# Side-chain replacements in a minibinder against a DUF4258 domain-containing protein

Target, a DUF4258 domain-containing protein from Campylobacterales: MKYKLTGHAIDVMTSRGITIEWIERAVESPSFHTSISDFEEHFFKTIEEVSNWCLKVVVNPTSMKIVTAYFDRNMRKKGCKDEN

Starting minibinder, 94 residues: DEEEDEDEDEEDDEDDADYESLRAKVAKELAPLIAKIVREVAKRNGGKPTKEVIYEALQRLKEEIESNPRFSEYPQGVLMDIIDIKIFLILDLD

Structure prediction before any mutation:
Amino acid sequence: MKYKLTGHAIDVMTSRGITIEWIERAVESPSFHTSISDFEEHFFKTIEEVSNWCLKVVVNPTSMKIVTAYFDRNMRKKGCKDEN
Amino acid sequence: DEEEDEDEDEEDDEDDADYESLRAKVAKELAPLIAKIVREVAKRNGGKPTKEVIYEALQRLKEEIESNPRFSEYPQGVLMDIIDIKIFLILDLD
């Protein structure tokens, strides 16, 4: 994985039960991703191990850091993809 | 066999045909408040935020959002996710 985990990303992974393998899947083979700015990109991946919940990984592509990650309930309702 | 949480932000599904546009709008409205609190937090620790100072900033933002009717129309999960993202993007910590 080309992105570095920040201390905050590690903290939320620990508290939310997110594994590094799921992070790697999301950034390397996303179900969907979108660029918000040069400093913010969102990656989404369906995680079968957690009832196909949609994992969101937030990256700063300029600093190449993983900022945070969490399961996105609204994207789960959309099937972890952009309907448009 | 699984318990259901039935009152998940159902009313937001009805209005949420373009959820990413909603997030962008909310992020733009919160940006001045987030920037203010991040600046105050950085000042407290001589420009070096600790975990405790960062969590205090998150708590203060949560309280300001909960007490302000302007933000009551947005799903709380959207608000909290934006705060988490923007704080740690701005801080750009290792």
């Amino acid at each position: 994985m080309k992105y570095k985990l920040t201390g905050h990303a590690i903290d939320v992974m620990t508290s939310r039960g997110i594994t590094i393998e799921w992070i790697e899947r999301a950034v390397e083979s996303p179900s969907f991703h979108t660029s918000i700015s040069d400093f913010e990109e969102h990656f989404f991946k369906t995680i079968e191990e957690v009832s196909n919940w949609c994992l969101k990984v937030v990256v700063n592509p300029t600093s190449m850091k993983i900022v945070t990650a969490y399961f996105d309930r609204n994207m789960r309702k959309k099937g972890c993809k952009d309907e448009n | 066999d699984e318990e259901e949480d039935e009152d998940e932000d159902e009313e937001d599904d009805e209005d949420d045909a373009d959820y990413e546009s909603l997030r962008a709008k909310v992020a733009k409205e919160l940006a001045p408040l987030i920037a203010k609190i991040v600046r105050e937090v950085a000042k407290r620790n001589g420009g070096k935020p600790t975990k405790e100072v960062i969590y205090e900033a998150l708590q203060r933002l949560k309280e300001e959002i909960e007490s302000n009717p302007r933000f009551s129309e947005y799903p709380q999960g959207v608000l909290m996710d934006i705060i988490d993202i923007k704080i740690f993007l701005i801080l750009d910590l290792d």

The site comprised a set of target strands and the helices and loops beside them. The binder's third helix lay against the strands, with Ile85 and Leu89 meeting target Val58 and Val67, respectively. Its first helix reached target Tyr70, Asp72 and Asn74, its second helix reached Asp11, and its acidic C-terminal tail lay beside Lys65.

All structures were predictions, and effects on binding were assessed by scoring the modelled interfaces, not by measurement. Each step was made on, and compared with, the best design so far, called the template.

## 1. Asp92 to tyrosine

The first step put tyrosine in place of binder Asp92, a tail residue that hydrogen-bonded to target Ser63 and held Lys65 through a salt bridge and a backbone hydrogen bond. Computed binding went down sharply. The variant could not be placed reliably on the target, possibly because a neutral ring cannot supply the charge pair.

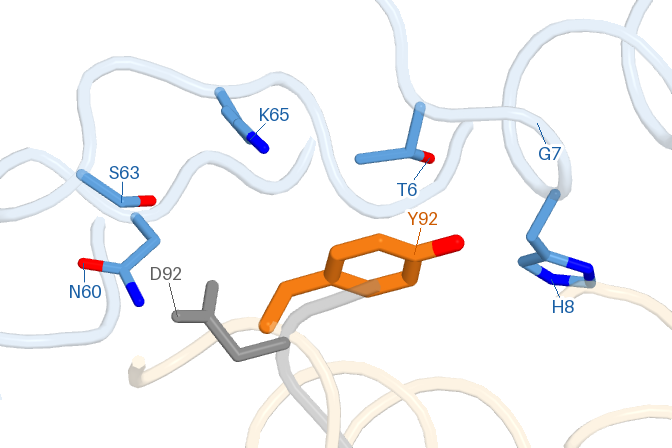
Tyrosine in place of Asp92 near target Ser63 and Lys65, with the old side chain gray, the new one orange and target residues blue. Each close-up shows one of several predicted models, with close polar atoms joined by dashes; only those that persist from model to model count as bonds in the text.

## 2. Glu8 to isoleucine, Leu93 to methionine

Isoleucine went in place of binder Glu8, a loop residue without a steady partner, and methionine in place of Leu93, which grazed target Thr6 and Lys65. The pair was inferior by the score. No dependable pose emerged, and such sparse original contacts did not explain the decline.

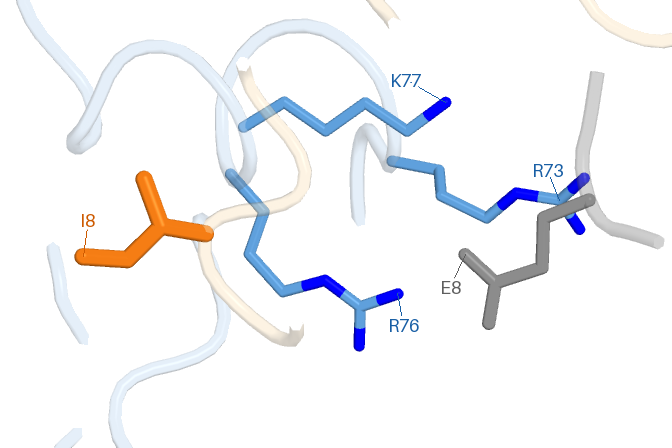
Isoleucine in place of Glu8, overlaid on the template's pose near target Arg73, Arg76 and Lys77.

## 3. Glu8 to proline

Proline was tried alone in place of binder Glu8, which had no lasting target contact. Computed binding went down, and the binder's position became uncertain. With both replacements at this position removing an acid, weaker attraction to nearby basic target residues was conceivable, but no contact demonstrated it.

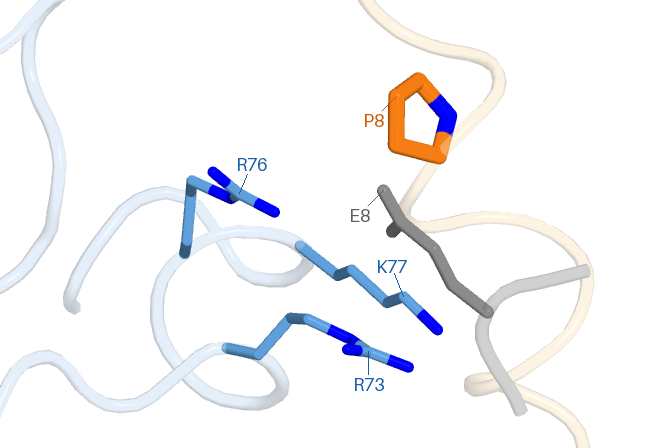
Proline in place of Glu8, overlaid on the template's pose near target Arg73, Arg76 and Lys77.

## 4. Lys51 to asparagine, Leu89 to serine

This step combined asparagine in place of Lys51, the second helix's salt-bridge partner for target Asp11, with serine in place of Leu89, which rested against target Glu40, Asn60 and Val67. The result was far inferior by the score and lacked a trustworthy pose. Loss of the charge, the hydrophobic packing or both could have been responsible.

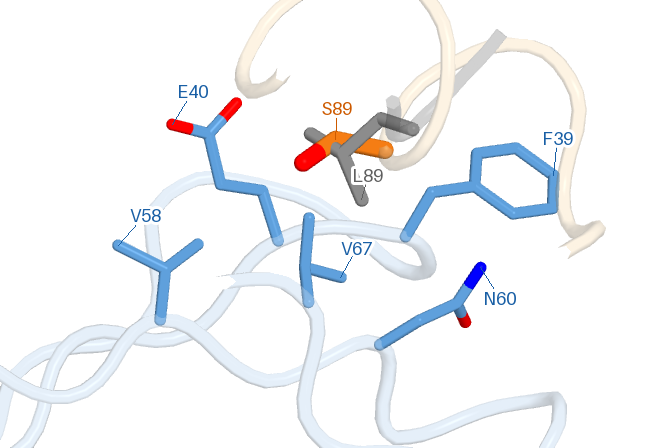
Serine in place of Leu89, with target Glu40, Val58, Asn60 and Val67.

## 5. Phe71 to tyrosine, Phe88 to leucine

The binder received tyrosine in place of Phe71, a loop residue with no regular target contact, and leucine in place of Phe88, which leaned from the third helix onto target His8. A large drop in computed binding followed, with no well-defined complex. Removing the ring beside His8 was a plausible cause, although this step did not isolate it.

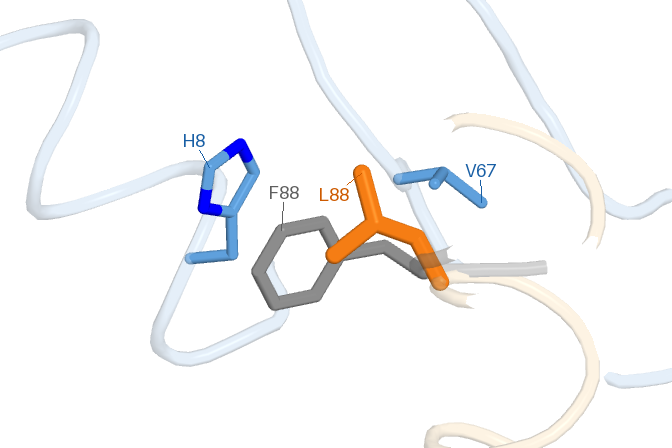
Leucine in place of Phe88, with target His8 and Val67.

## 6. Asp94 to valine

Valine was put in place of Asp94, the binder's last residue, which formed a salt bridge with target Lys65 and a backbone-to-backbone hydrogen bond with Gly7. By the score, the variant was much inferior. Its placement was unreliable, suggesting that the acidic side chain had helped anchor the tail.

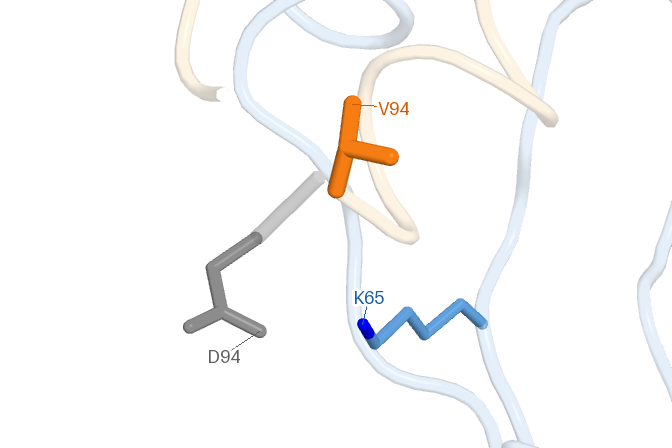
Valine in place of Asp94, overlaid on the template's pose beside target Lys65.

## 7. Asp18 to glutamate, Asp94 to proline

Glutamate in place of Asp18, a first-helix residue that brushed target Lys78, accompanied proline in place of Asp94, the partner of target Gly7 and Lys65. Computed binding went down, and the pose was unresolved. Proline lacks both a side-chain charge and a backbone amide hydrogen, which may have loosened the tail, but the two replacements were not separated.

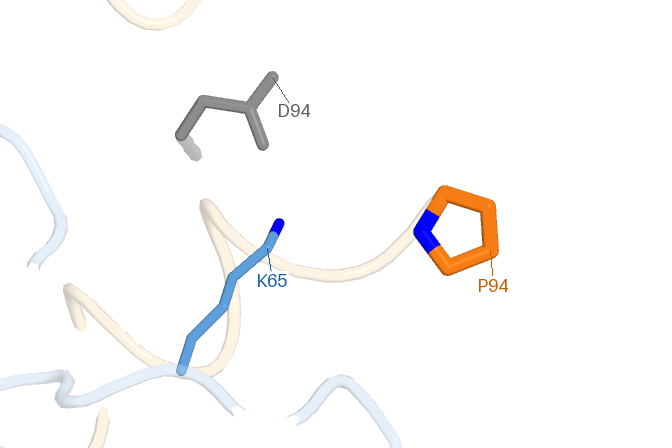
Proline in place of Asp94, overlaid on the template's pose beside target Lys65.

## 8. Arg23 to tyrosine

Tyrosine went in place of Arg23 in the binder's first helix. The arginine had hydrogen-bonded to target Tyr70 and paired with Asp72, while lying near the like charge of Lys56. Computed binding went up sharply, and this design became the template.

The binder shifted, and Tyr23 lay against target Ile36, Glu40 and His42, with a hydrogen bond to Glu40. Binder Glu20 also gained packing against target Thr34 and His42 and a hydrogen bond to Thr34. A neutral aromatic side chain probably suited this partly polar strand surface while relieving repulsion from Lys56.

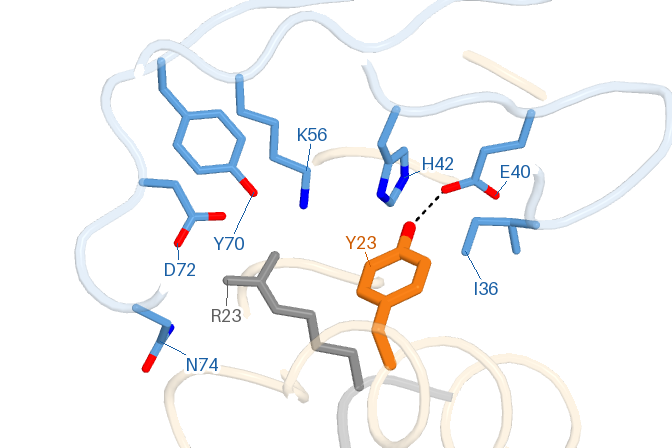
Tyrosine in place of Arg23, with target Ile36, Glu40, His42, Lys56, Tyr70 and Asp72.

## 9. Lys86 to phenylalanine

On the template carrying Tyr23, phenylalanine was tried in place of Lys86, a third-helix residue salt-bridged to target Glu40. The replacement proved far inferior by the score. No convincing pose was found, consistent with a nonpolar ring being a poor partner for a carboxylate.

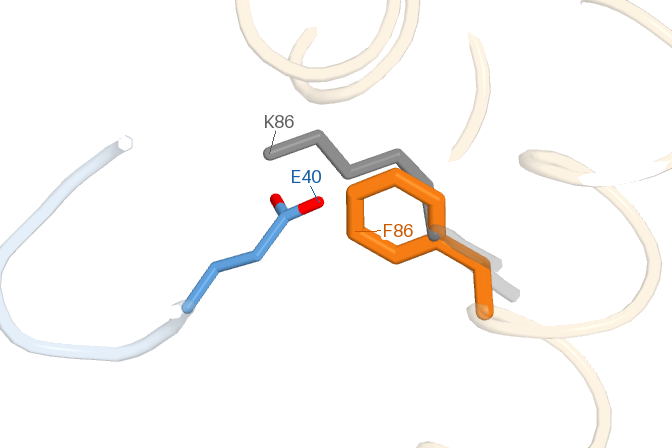
Phenylalanine in place of Lys86, overlaid on the template's pose beside target Glu40.

## 10. Lys86 to leucine, Leu93 to isoleucine

Leucine in place of binder Lys86, the partner of target Glu40, came with isoleucine in place of Leu93, which only skimmed target Thr6 and Lys65. Computed binding went down steeply, leaving the arrangement of the complex uncertain. As in step 9, loss of the positive charge was the likeliest reason, though the tail replacement may have contributed.

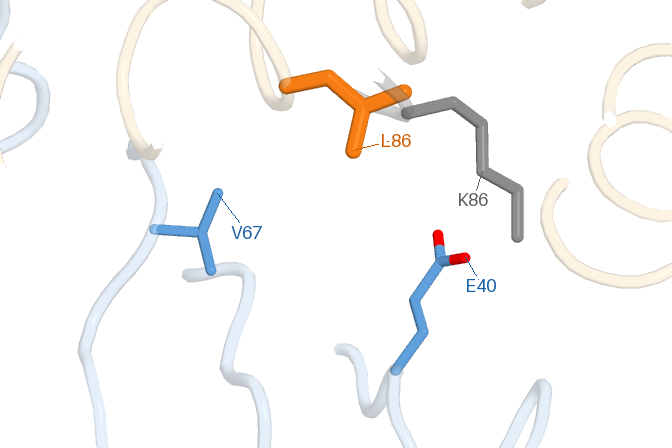
Leucine in place of Lys86, overlaid on the template's pose near target Glu40 and Val67.

## 11. Asp94 to histidine

Histidine was introduced in place of binder Asp94, which linked the tail to target Gly7 and Lys65. The design was greatly inferior by the score. His94 found no steady partner, and the binder moved, losing the backbone hydrogen bond from Asp92 to target Lys65 and the packing of Glu20 against target Thr34. New contacts, including binder Leu93 against target Phe39, apparently did not compensate.

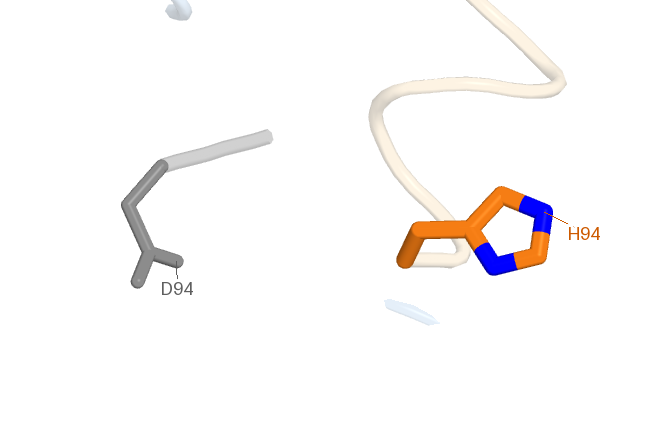
Histidine in place of Asp94, with the old binder overlaid on the new pose and no target residue close enough to draw.

## 12. Leu93 to phenylalanine, Asp94 to glutamine

The tail received phenylalanine in place of Leu93, which lightly touched target Thr6 and Lys65, and glutamine in place of Asp94, which engaged Gly7 and Lys65. Computed binding went down. Phe93 merely grazed target Ser63, Gln94 made no lasting contact, and binder Asp92 again lost its backbone bond to Lys65. The terminal acid may therefore have helped hold its neighbours in position.

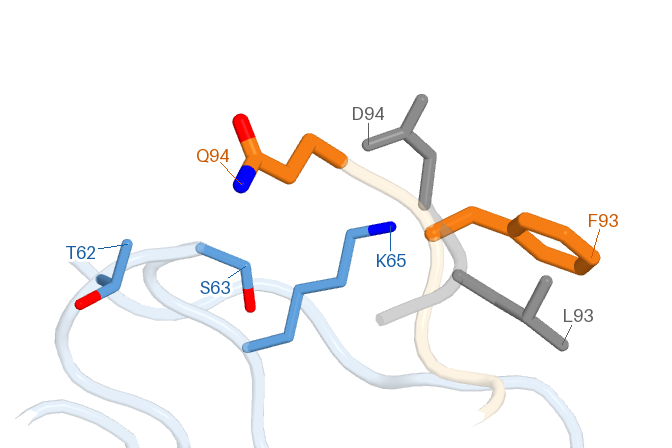
Phenylalanine and glutamine in place of Leu93 and Asp94 near target Thr62, Ser63 and Lys65, with the old binder overlaid on the new pose.

## 13. Glu10 to aspartate, Asp81 to glutamine

Aspartate went in place of binder Glu10, a loop residue that brushed target Lys81, and glutamine in place of binder Asp81, a third-helix residue by then in only marginal contact with target Tyr70. The pair was superior by the score, and both replacements joined Tyr23 in the template.

Gln81 packed against Tyr70, whereas Asp10 had no steady partner. Binder Glu20 also no longer sat close to the like charge of target Asp72. Better packing and less repulsion could explain the gain, but neither replacement was tested alone.

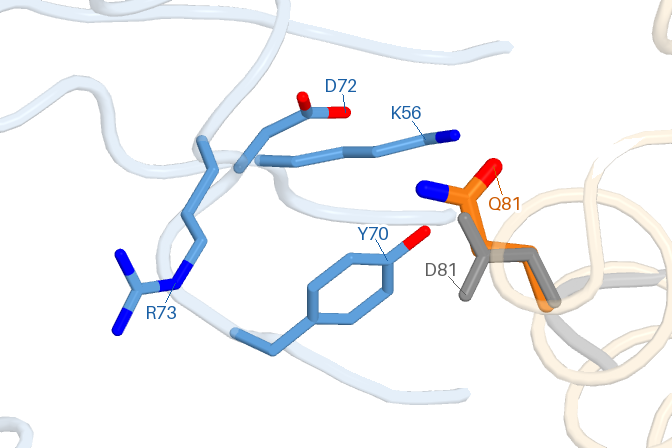
Glutamine in place of Asp81, with target Lys56, Tyr70, Asp72 and Arg73.

## 14. Phe88 to leucine

Leucine in place of binder Phe88, the ring against target His8, was now tested alone. Computed binding went down by a wide margin. Leu88 reached target His8, Val67 and Thr68, but the pose changed: binder Lys51 lost its salt bridge, and Glu20 its packing against target Thr34 and His42. The aromatic ring seemed to support an orientation that suited distant contacts.

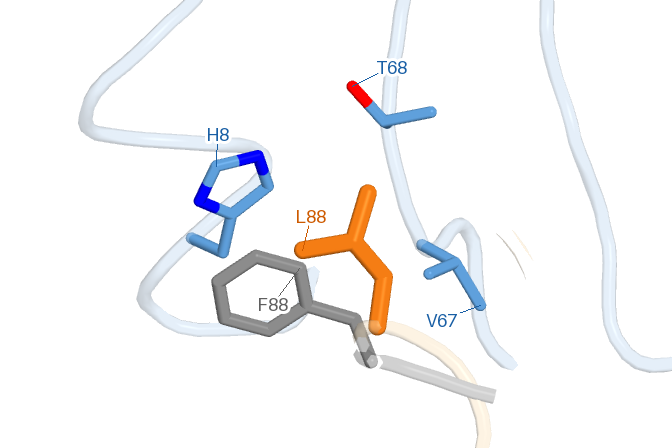
Leucine in place of Phe88, with target His8, Val67 and Thr68.

## 15. Lys51 to tyrosine

This step put tyrosine in place of binder Lys51, which formed the salt bridge to target Asp11. The variant was far inferior by the score. Tyr51 made no consistent target contact, and binder Asp92 lost its hydrogen bond to target Ser63. The charge pair had probably secured this edge of the interface.

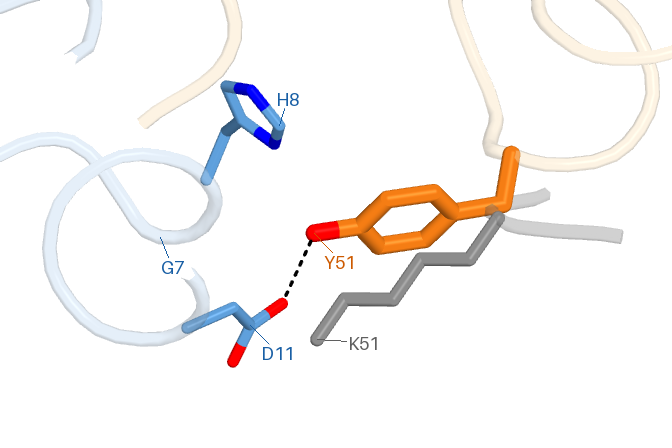
Tyrosine in place of Lys51, with target Gly7, His8 and Asp11.

## 16. Asp15 to serine, Lys51 to tyrosine

Serine in place of Asp15, a first-helix residue without a regular partner, was combined with tyrosine in place of Lys51, the partner of target Asp11. Computed binding again went far down. This time Tyr51 hydrogen-bonded to Asp11, while binder Asp92 lost its backbone bond to target Lys65. A neutral hydrogen bond appeared to be no substitute for the salt bridge.

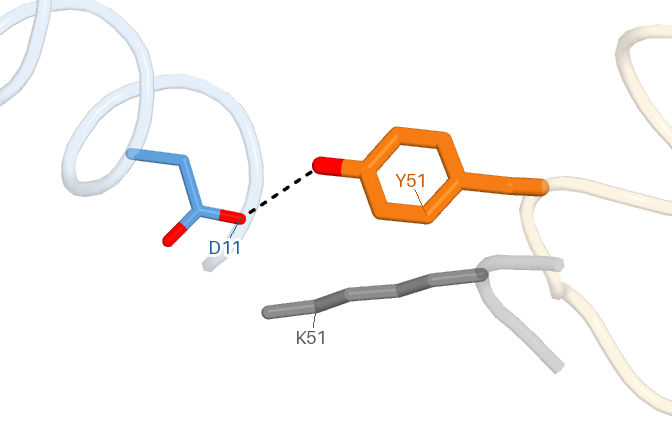
Tyrosine in place of Lys51, beside target Asp11.

## 17. Asp16 and Asp92 to tyrosine

Tyrosines went in place of binder Asp16, which skimmed target Lys78 from the first helix, and Asp92, which held target Ser63 and Lys65. By the score, the result was much inferior. Tyr16 made a backbone hydrogen bond with Lys78, and Tyr92 settled against target Thr6 and His8. However, binder Glu20, Lys51 and Asp94 lost their bonds to target Thr34, Asp11 and Gly7, respectively. The lost polar contacts likely outweighed the new ones.

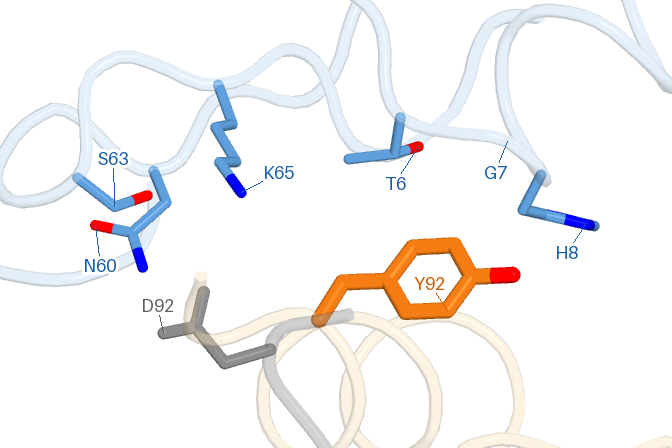
Tyrosine in place of Asp92, with target Thr6, His8, Ser63 and Lys65.

## 18. Leu89 to phenylalanine

Phenylalanine was tried in place of binder Leu89, which sat against target Glu40, Asn60 and Val67. Computed binding went down heavily. The ring kept those partners and added target Phe39 and Val58, but the binder's tail lost hydrogen bonds to target Gly7, Ser63 and Lys65. The extra bulk may have displaced the adjoining tail.

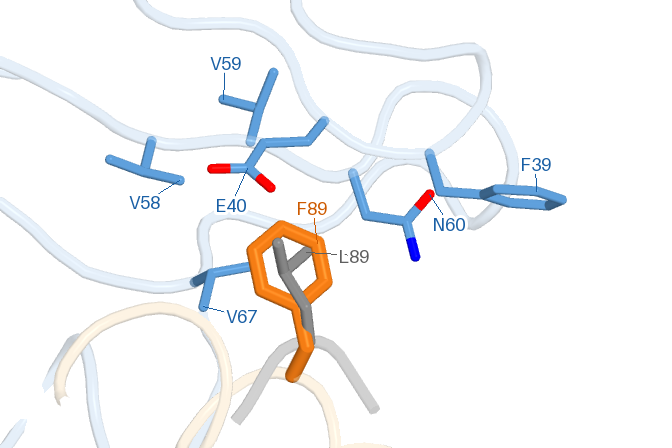
Phenylalanine in place of Leu89, with target Phe39, Glu40, Val58, Asn60 and Val67.

## 19. Asp92 to tyrosine

Tyrosine in place of binder Asp92, the partner of target Ser63 and Lys65, was tested alone on the current template. It was inferior by the score. Tyr92 lay against target Thr6 and hydrogen-bonded to the backbone of Gly7 and His8. Binder Asp94 gained a backbone bond to Lys65 but lost its salt bridge and its bond to Gly7. With neither tail salt bridge left, poorer charge pairing was the probable cause.

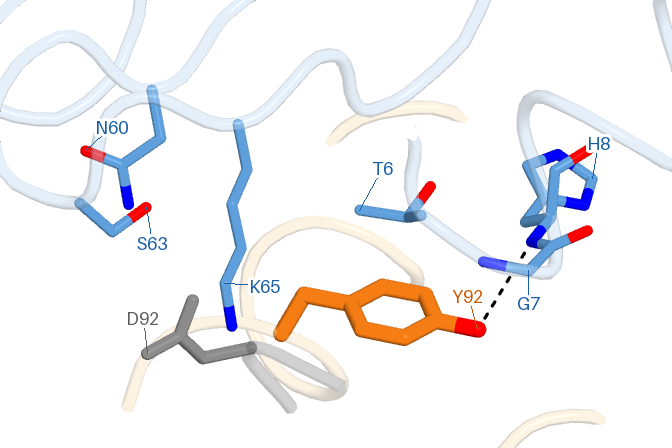
Tyrosine in place of Asp92, with target Thr6, Gly7, His8, Ser63 and Lys65.

## The final design and the target's preferences

The best design was the template from step 13: DEEEDEDEDDEDDEDDADYESLYAKVAKELAPLIAKIVREVAKRNGGKPTKEVIYEALQRLKEEIESNPRFSEYPQGVLMQIIDIKIFLILDLD

It carried aspartate in place of Glu10, tyrosine in place of Arg23 and glutamine in place of Asp81. It was far superior to the start by the score, and its interface was predicted with confidence.

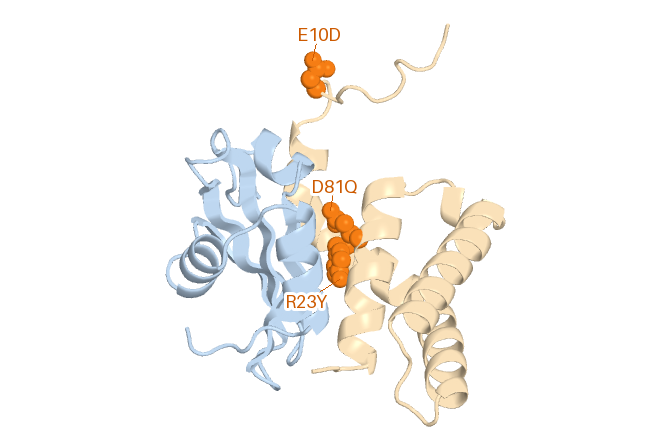
The final complex, with the target pale blue, the binder pale orange and the side chains that differ from the start as orange spheres.

The predictions favored a closely fitted hydrophobic centre on the binder's third helix: Ile85 against target Val58, leucine at 89 against Val67, and an aromatic ring at 88 against His8. They preferred tyrosine to arginine at binder position 23, facing target Ile36, Glu40 and His42. Nearby, binder Glu20 hydrogen-bonded to target Thr34 and His42 and paired with Lys56, although it, like Ile85, was never varied. Neutral glutamine at 81 appeared to suit target Tyr70, on the evidence of one paired replacement.

Around this centre, the predictions favored complementary charges: lysines at binder positions 51 and 86 for target Asp11 and Glu40, and aspartates at 92 and 94 for target Lys65. They disfavored neutralizing those charges, shrinking Phe88 to leucine or enlarging Leu89 to phenylalanine, even where the new side chain itself touched more of the target.